# Editing an antibody against a MarR family regulator

A methionine on one of the target's helices sits at the heart of this binding site, with an aspartate nearby and serines, an arginine and lysines farther along. The target is a MarR family winged helix-turn-helix transcriptional regulator from Eubacteriales, and the binder is an antibody Fv.

Target sequence: MYNLTHTQFVILAVIEELTEQKICVTQKKISDFSMIDVMTISSTVRLLEKKELICRLPSKTDTRANSLSNTKVGKETLSKAVKTVDKIDAEFFFENKQKNTDFQKDLLRLIRKNKEI

Starting binder: VH: DVQLQESGPSLVKPSQTLSLTCSVTGDSITYDFWSWIRKFPGNRLEYMGYVGEDGEARYNPSLKSRISITRDTSKNQYYLDLNSVTTEDTATYYCANDDFAYWGQGTLVTVSA VL: DIVLTQSPATLSVTPGNSVSLSCRASQSVDELLHWYQQKSHESPRLLIKYTDILESGIPSRFRGRGRGTRFRLSINSVETEDFGMYFCQQLGIFPVTFGGGTKLEIK

Predicted complex (target, then binder):
């Protein structure tokens, strides 16, 4: 809807959630939290970084294992996408009730925590 | 620049284990994911699997329990073991980095009696 | 597994003409699709990443487009160095899969 794929949306949301929890945001942790394969996370993170929706936190000595963060634009894009997801919930419910229910629970948890910022 | 180089035997007998090494320079294999891919006669490419951070690996289900991908970060090398090979495993084997921008030059492994 | 179907299998072209190669995915892979060139006795060479991002050092006559299940690689004004095999690769859903390839040959 806002030029975000499902996986891109989930990654931005998980980064925001883990950041709010004060957890160091690594690709492994995003994978564990989202249940998306870590290779898919890695590929999507590289694209989001190129689009300047996320960045790596600075390190004096270090590596690509450093923490990930949503940029200001990334946070704004996520906020707009959250509102759009509410409008399409009916399509998820109608087509795949069990899958939509699990997705809705995960999404609502992430959205609720994101909105309580 | 990142460089990857495959090494290992070019001939393996059926039922044996195919063992290859990928030596990496210009980057540390401690981070990201490091892959093995093979190309069969007839130009069909098959992704075999990767080893990632903390040495965790994931494999193409088509290879089931025959495959093992491991690493040695002190040597900056990662390895492919493919068990119980048959002539259908004859292929050119490549190692590649996680975004597939860098590939080794490939090594042809023939499985023949 | 995601099946990538490339068409045509072989494409004969006179240098200077433009071509377009097709890659179709059996289900959506979003934008997570790469294009490669492979010449005889060489490793695959990454041309286009994430559908439409030109890899560093690749001539601008190469262009990618698509999303979801339908992708195309265009080569404007084919040069003699462009002949060889072209593969698409999806990274959206594990395991990573490749298309069967399109052979670009001189006519």

All structures and binding changes here are computed, not measured. Numbering runs sequentially along each chain rather than by an antibody scheme. Binder residues are labelled heavy or light; all others belong to the target. Each variant is built on and compared with the current lead, initially the starting binder.

## Heavy Y31S, heavy R58G and light I53V

Heavy Y31 in CDR-H1 rests against target T63 and A65, heavy R58 in CDR-H2 forms a salt bridge with D37, and light I53 in CDR-L2 touches K50. With these edits, would the complex be more or less stable?

Prediction: About equally stable, so the current lead stays. Both heavy positions lose their contacts, while light V53 still reaches K50. A new salt bridge from light D52 to K50 and extra packing by light L32 may compensate.

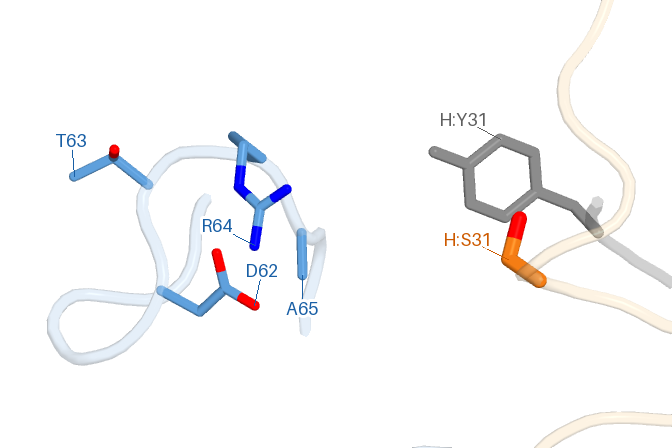
Heavy Y31S near target T63, R64 and A65, with the old side chain gray, the new one orange and target residues blue. Each close-up shows one of several predicted models, with close polar atoms joined by dashes; the text counts only contacts that most of the models share.

## Heavy D32E and heavy Y50I

Heavy D32 pairs with target R64. Heavy Y50 in CDR-H2 hydrogen-bonds to D37 and covers V38 and M39. Would ordering this variant give me a better binder?

Prediction: No, a worse one. Its position on the target is uncertain. Isoleucine lacks tyrosine's ring and hydroxyl, a plausible cost, but neither edit is tested alone.

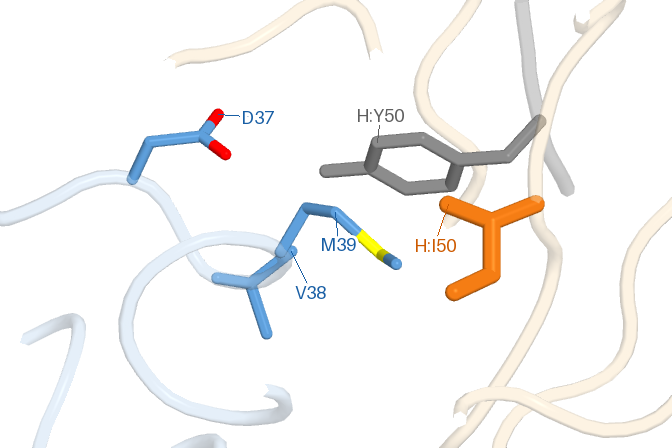
Heavy Y50I beside target D37, V38 and M39.

## Heavy F33Y and heavy R58K

Heavy F33 in CDR-H1 lies against target V38 and S42, and heavy R58 pairs with D37. Is binding worse or better with these edits?

Prediction: Better, and this becomes the current lead. Heavy Y33 adds M39 to its contacts, and heavy K58 keeps the salt bridge. Nearby, heavy D32 now pairs with R46 and heavy D98 bonds to S42. Preserving ring and charge while adjusting the fit probably helps, though either edit could be responsible.

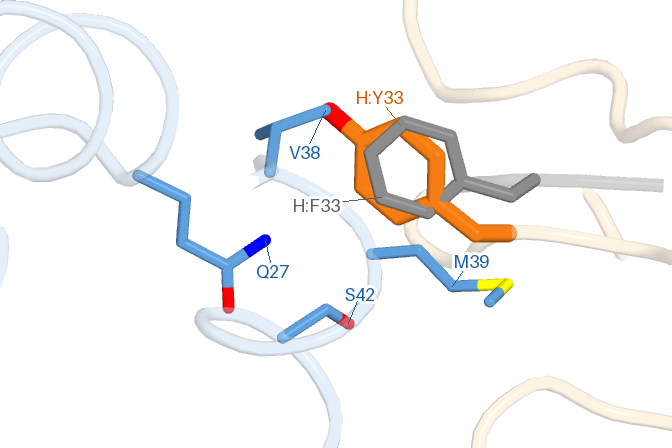
Heavy F33Y with target Q27, V38, M39 and S42.

## Heavy Y50F, heavy D54L, heavy D98S and light E31G

Heavy Y50 bonds to target D37, heavy D98 in CDR-H3 holds S42 and R46, and light E31 in CDR-L1 bonds to T5 and T7. Heavy D54 has no lasting contact. Do these edits leave affinity intact?

Prediction: No, it drops sharply. No reliable pose emerges. Removing a hydroxyl and three carboxylates together probably strips away too much polar bonding.

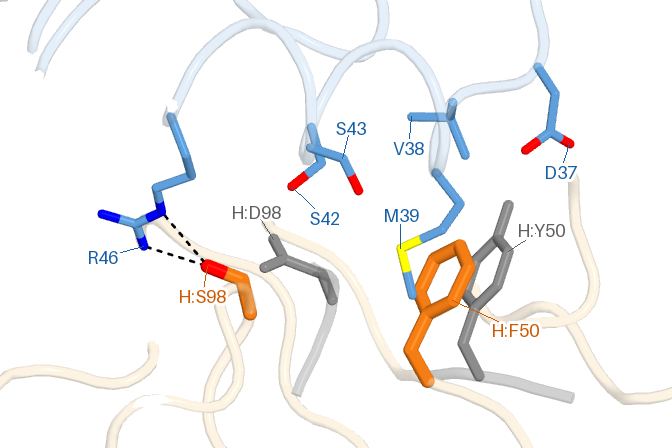
Heavy Y50F and heavy D98S with target D37, M39, S42 and R46.

## Heavy D54Q, light F94R and light V96T

In CDR-L3, light F94 grazes target D37 and light V96 grazes M39, while heavy D54 has no regular partner. Would this variant bind any differently from the current lead?

Prediction: Yes, far more weakly. Its contacts cannot be assigned reliably, but making the loop beside M39 polar may spoil the methionine's hydrophobic surroundings.

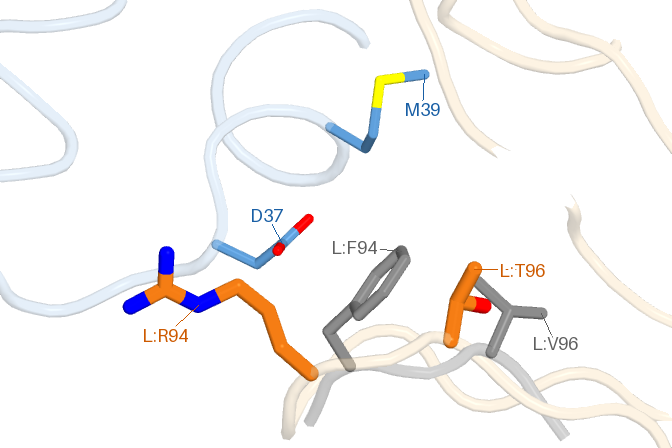
Light F94R and light V96T near target D37 and M39.

## Heavy Y31V, heavy F100L and light L91Y

Heavy Y31 now leans on target R64, heavy F100 touches M39, and the backbone of light L91 bonds to T40. If these edits went in, would the complex be more or less stable?

Prediction: Much less stable. The binder finds no clear placement, leaving the cause open. A bulky tyrosine could crowd the area around T40.

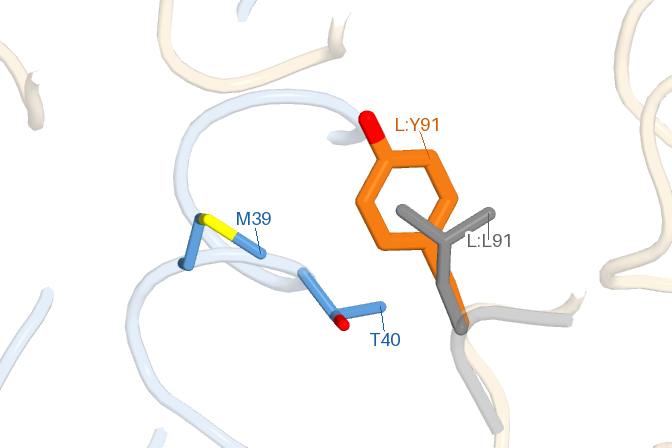
Light L91Y near target M39 and T40, with the variant overlaid on the earlier pose.

## Heavy D32F, heavy Y33E and heavy D98N

Heavy D32 and heavy D98 both pair with target R46, and heavy Y33 covers V38, M39 and S42. Would I get a better binder by ordering these edits?

Prediction: No, a worse one. Heavy F32 lies against R46 and R56, heavy E33 keeps the tyrosine's neighbors, and heavy N98 hydrogen-bonds to S42 and R46. Losing both salt bridges and placing a charge beside hydrophobic V38 and M39 are likely costs.

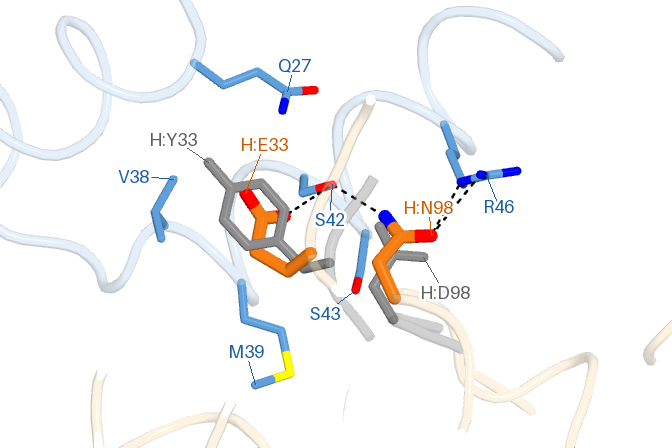
Heavy Y33E and heavy D98N with target V38, M39, S42 and R46.

## Heavy D32Y and light D30S

Heavy D32 offers its charge to target R46, while light D30 only brushes H6. Do these edits make binding worse or better?

Prediction: Worse. The binder shifts, and heavy Y32 merely skims Q27, R56 and R64. Light S30 bonds to Q8 and heavy D54 pairs with K28, apparently too little to offset the lost bonds to R46, S42 and T5.

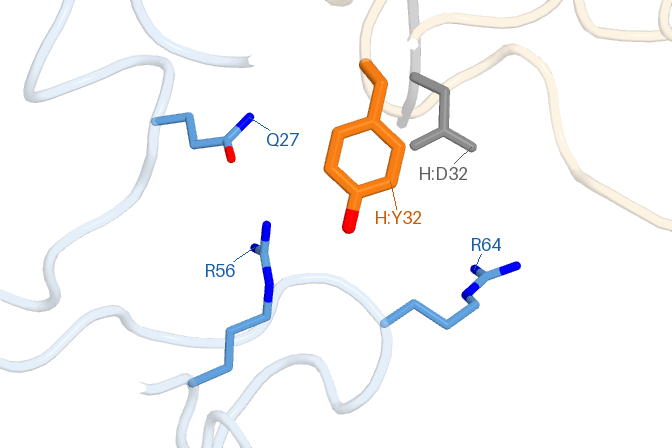
Heavy D32Y near target Q27, R56 and R64, with the old binder overlaid on the new pose.

## Heavy D54E, light E31A and light F94W

Light E31 hydrogen-bonds to target T5 and T7, light F94 just reaches D37, and heavy D54 is unengaged. Does affinity survive these edits intact?

Prediction: No, it drops. Light W94 sits against D37 and heavy E54 grazes K28, but light A31 cannot make the glutamate's bonds. That loss may matter most, even though light D30 takes over bonding to T7.

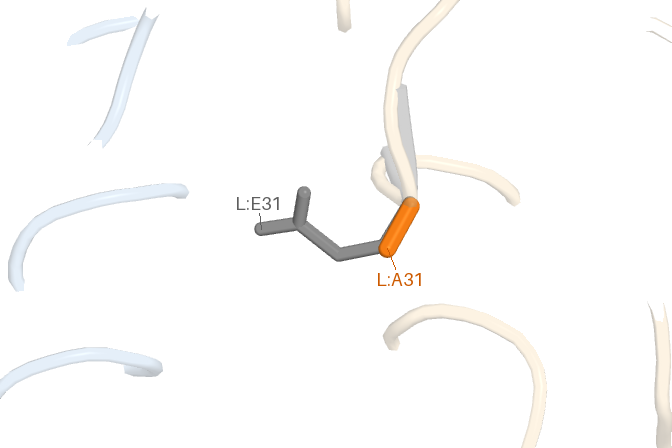
Light E31A, with the old binder overlaid on the new pose and no target residue close enough to draw.

## Heavy E53K, heavy D98E and heavy F100I

Heavy E53 brushes target Q27, heavy D98 holds S42 and R46, and heavy F100 rests on M39. Would these edits change how strongly the binder holds on?

Prediction: No, essentially no change, and the current lead stays. Heavy E98 keeps both partners and adds S43, while heavy K53 and heavy I100 make only glancing contact. Light Y50 loses its bonds to S43, so gains and losses may cancel.

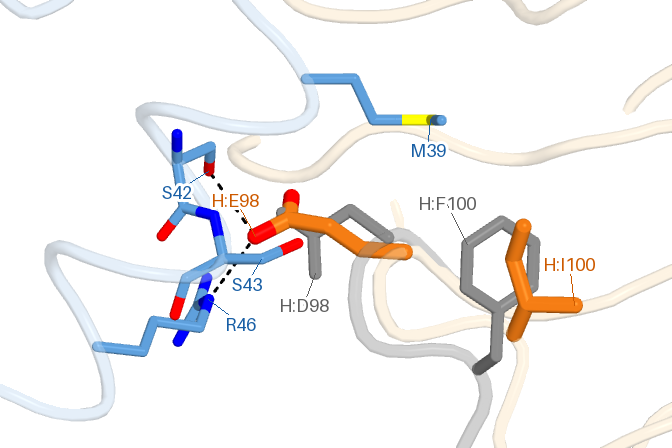
Heavy D98E and heavy F100I with target M39, S42, S43 and R46.

## Heavy T30W and light Y50N

Heavy T30 has no steady partner. Light Y50 in CDR-L2 bonds to target S43 and T44 and lies against L47. Would these edits make the complex more or less stable?

Prediction: Less stable. Heavy W30 reaches R64, but light N50 retains only a faint contact with L47. Asparagine is probably too short to span this stretch of helix.

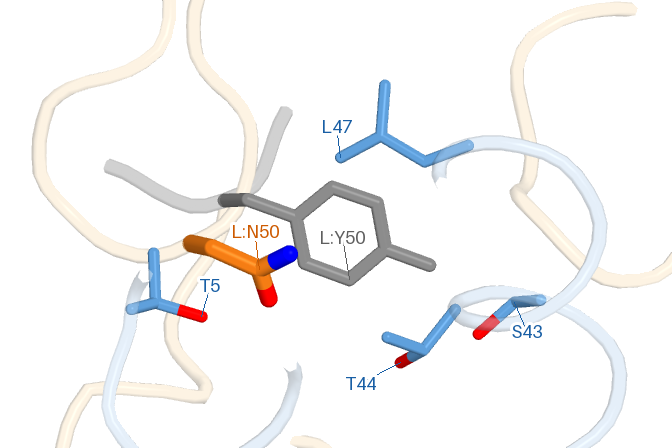
Light Y50N beside target S43, T44 and L47.

## Light E31D and light F94P

Light E31 reaches target T5 and T7, and light F94 sits at the edge of D37. Would ordering this pair give me a better binder than I have now?

Prediction: No, a far worse one, with no dependable pose. The shorter acid may miss its partners, or proline may distort CDR-L3.

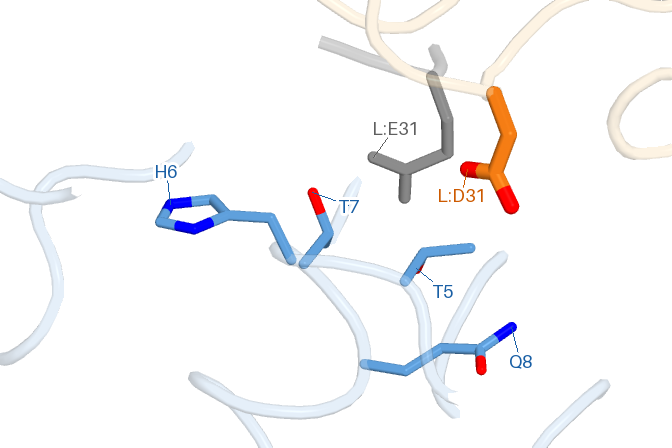
Light E31D near target T5, H6, T7 and Q8.

## Heavy Y33W, heavy D54W, light D30E and light Y50K

Heavy Y33 covers target V38, M39 and S42, and light Y50 spans S43, T44 and L47. Light D30 grazes H6, and heavy D54 lacks a partner. Is binding worse or better with these edits?

Prediction: Much worse. The bound arrangement is unresolved. Enlarging one well-seated tyrosine and replacing another with a positive charge near R46 could each contribute.

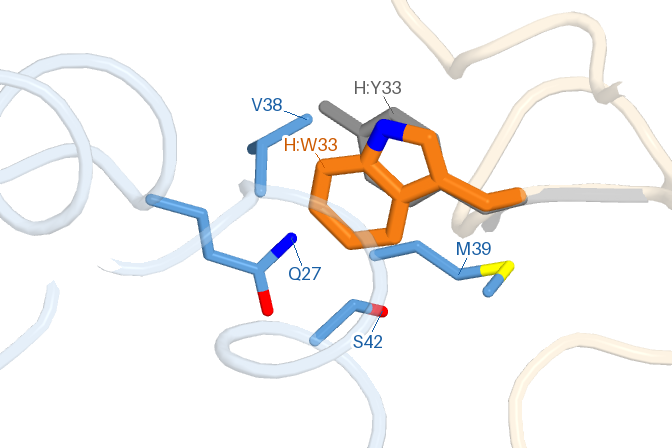
Heavy Y33W near target V38, M39 and S42, with the variant overlaid on the earlier pose.

## Heavy D98E, light L91V and light I93Q

Heavy D98 engages target S42 and R46. In CDR-L3, light L91 bonds through its backbone to T40, and light I93 makes no lasting contact. Do these edits leave affinity as it is?

Prediction: No, affinity actually increases, making this the current lead. The binder shifts: heavy E98 keeps both partners and nestles against S42, light V91 touches S43 and bonds to it through the backbone, and light Q93 skims M39 and T40. Heavy Y50 trades its bond to D37 for the V38 backbone, and heavy D32 releases R46. Heavy D98E also appears in an earlier neutral variant, so the gain probably depends on the accompanying edits.

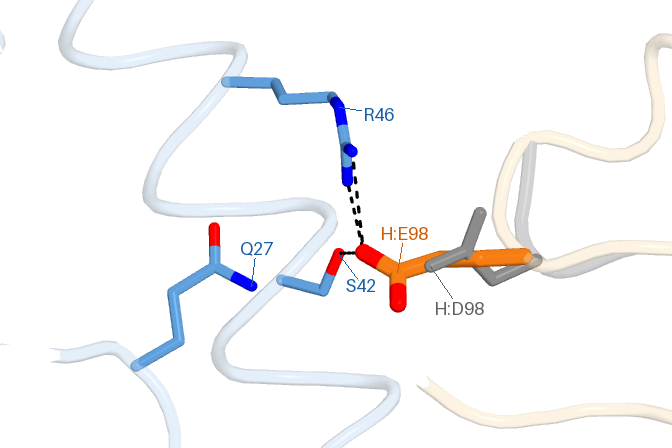
Heavy D98E with target Q27, S42 and R46, the old binder overlaid on the new pose.

## Heavy D32H, heavy D99E and light V29I

In the current lead, heavy D32, heavy D99 and light V29 all lack steady target contacts. Would this variant bind any differently?

Prediction: No, essentially no differently, so the edits are not kept. Only heavy E99 engages the target, pairing with R46 as heavy E98 lets go. One salt bridge seems simply to replace another.

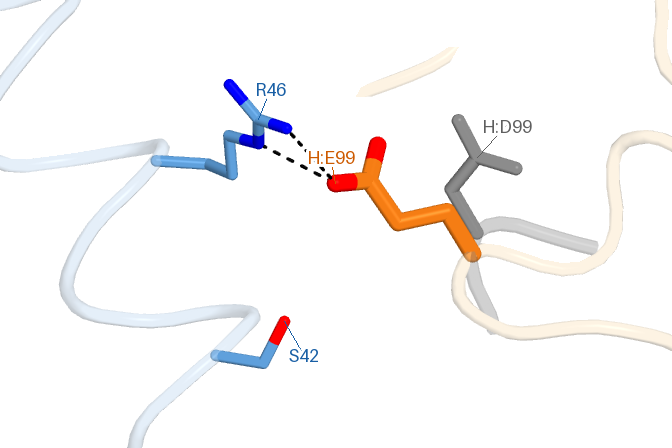
Heavy D99E beside target S42 and R46.

## Heavy D54R and light D30E

Heavy D54 now pairs with target K28. Light D30 bonds to Q8, touches L47 and pairs with K51. With these edits in place, would the complex be more or less stable?

Prediction: Far less stable. The binder moves, taking heavy R54 to D62 and R64, and light E30 to T5 and T7. These contacts apparently cannot replace the two lysine salt bridges, and K28 may repel the arginine.

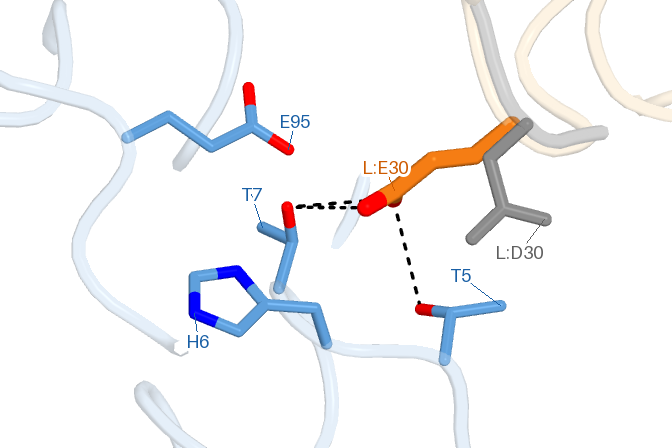
Light D30E near target T5, H6, T7 and E95, with the old binder overlaid on the new pose.

## Heavy W34F, heavy A57P, heavy D99E and light V29I

These positions lie in CDR-H1, CDR-H2, CDR-H3 and CDR-L1, and none consistently touches the target. Would ordering this variant give me a better binder?

Prediction: Yes, a better one, and it becomes the current lead. Heavy E99 bonds to S42 and rests against S42 and R46, while the other three still make no steady contact. Elsewhere, heavy D32 gains a bond to Q27. Heavy D99E and light V29I bring no gain alongside heavy D32H, so heavy F34 or heavy P57 may help by shaping the loops; the contacts alone do not settle it.

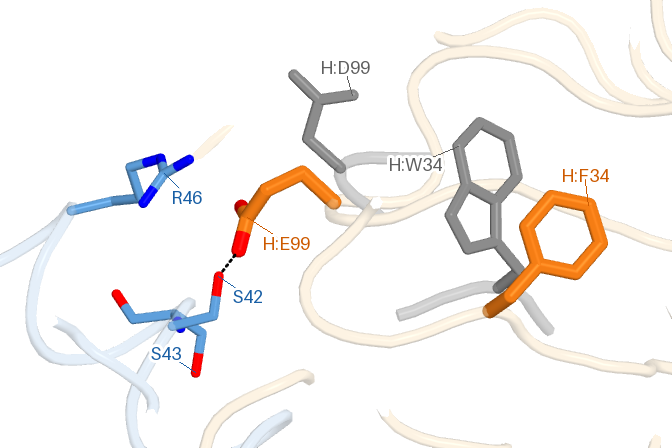
Heavy D99E and heavy W34F with target S42, S43 and R46.

## What does this target want from a binder?

That last variant is the best overall, predicted to bind far better than the start. It carries heavy F33Y, W34F, A57P, R58K, D98E and D99E, with light V29I, L91V and I93Q.

Final binder: VH: DVQLQESGPSLVKPSQTLSLTCSVTGDSITYDYFSWIRKFPGNRLEYMGYVGEDGEPKYNPSLKSRISITRDTSKNQYYLDLNSVTTEDTATYYCANEEFAYWGQGTLVTVSA VL: DIVLTQSPATLSVTPGNSVSLSCRASQSIDELLHWYQQKSHESPRLLIKYTDILESGIPSRFRGRGRGTRFRLSINSVETEDFGMYFCQQVGQFPVTFGGGTKLEIK

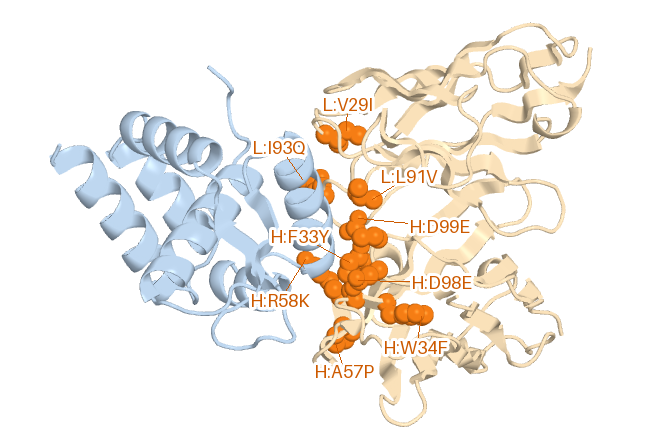
The final complex, with the target pale blue, the binder pale orange and side chains that differ from the start as orange spheres.

The predictions favor an aromatic and hydrophobic cradle for target V38 and M39, built from heavy Y33, heavy Y50, light F94 and light V96. Farther along the helix, light L32, light Y50 and light V91 cover the surface around S43.

Around that core, they favor acids facing the target's basic residues: heavy D54 at K28, light D30 at K51, and light E31 and light D52 at K50. Heavy K58 meets target D37, although an early variant loses that bridge at no net cost. CDR-H3 is favored with acids near S42 and R46, where heavy E99 makes the final contacts.

The predictions argue against replacing the three central tyrosines, removing or reversing engaged acids, and putting arginine or proline at light position 94. Even variants that swap one acid for another can fare poorly, so reach probably matters alongside charge. Because every variant combines edits, these preferences remain inferences about individual positions.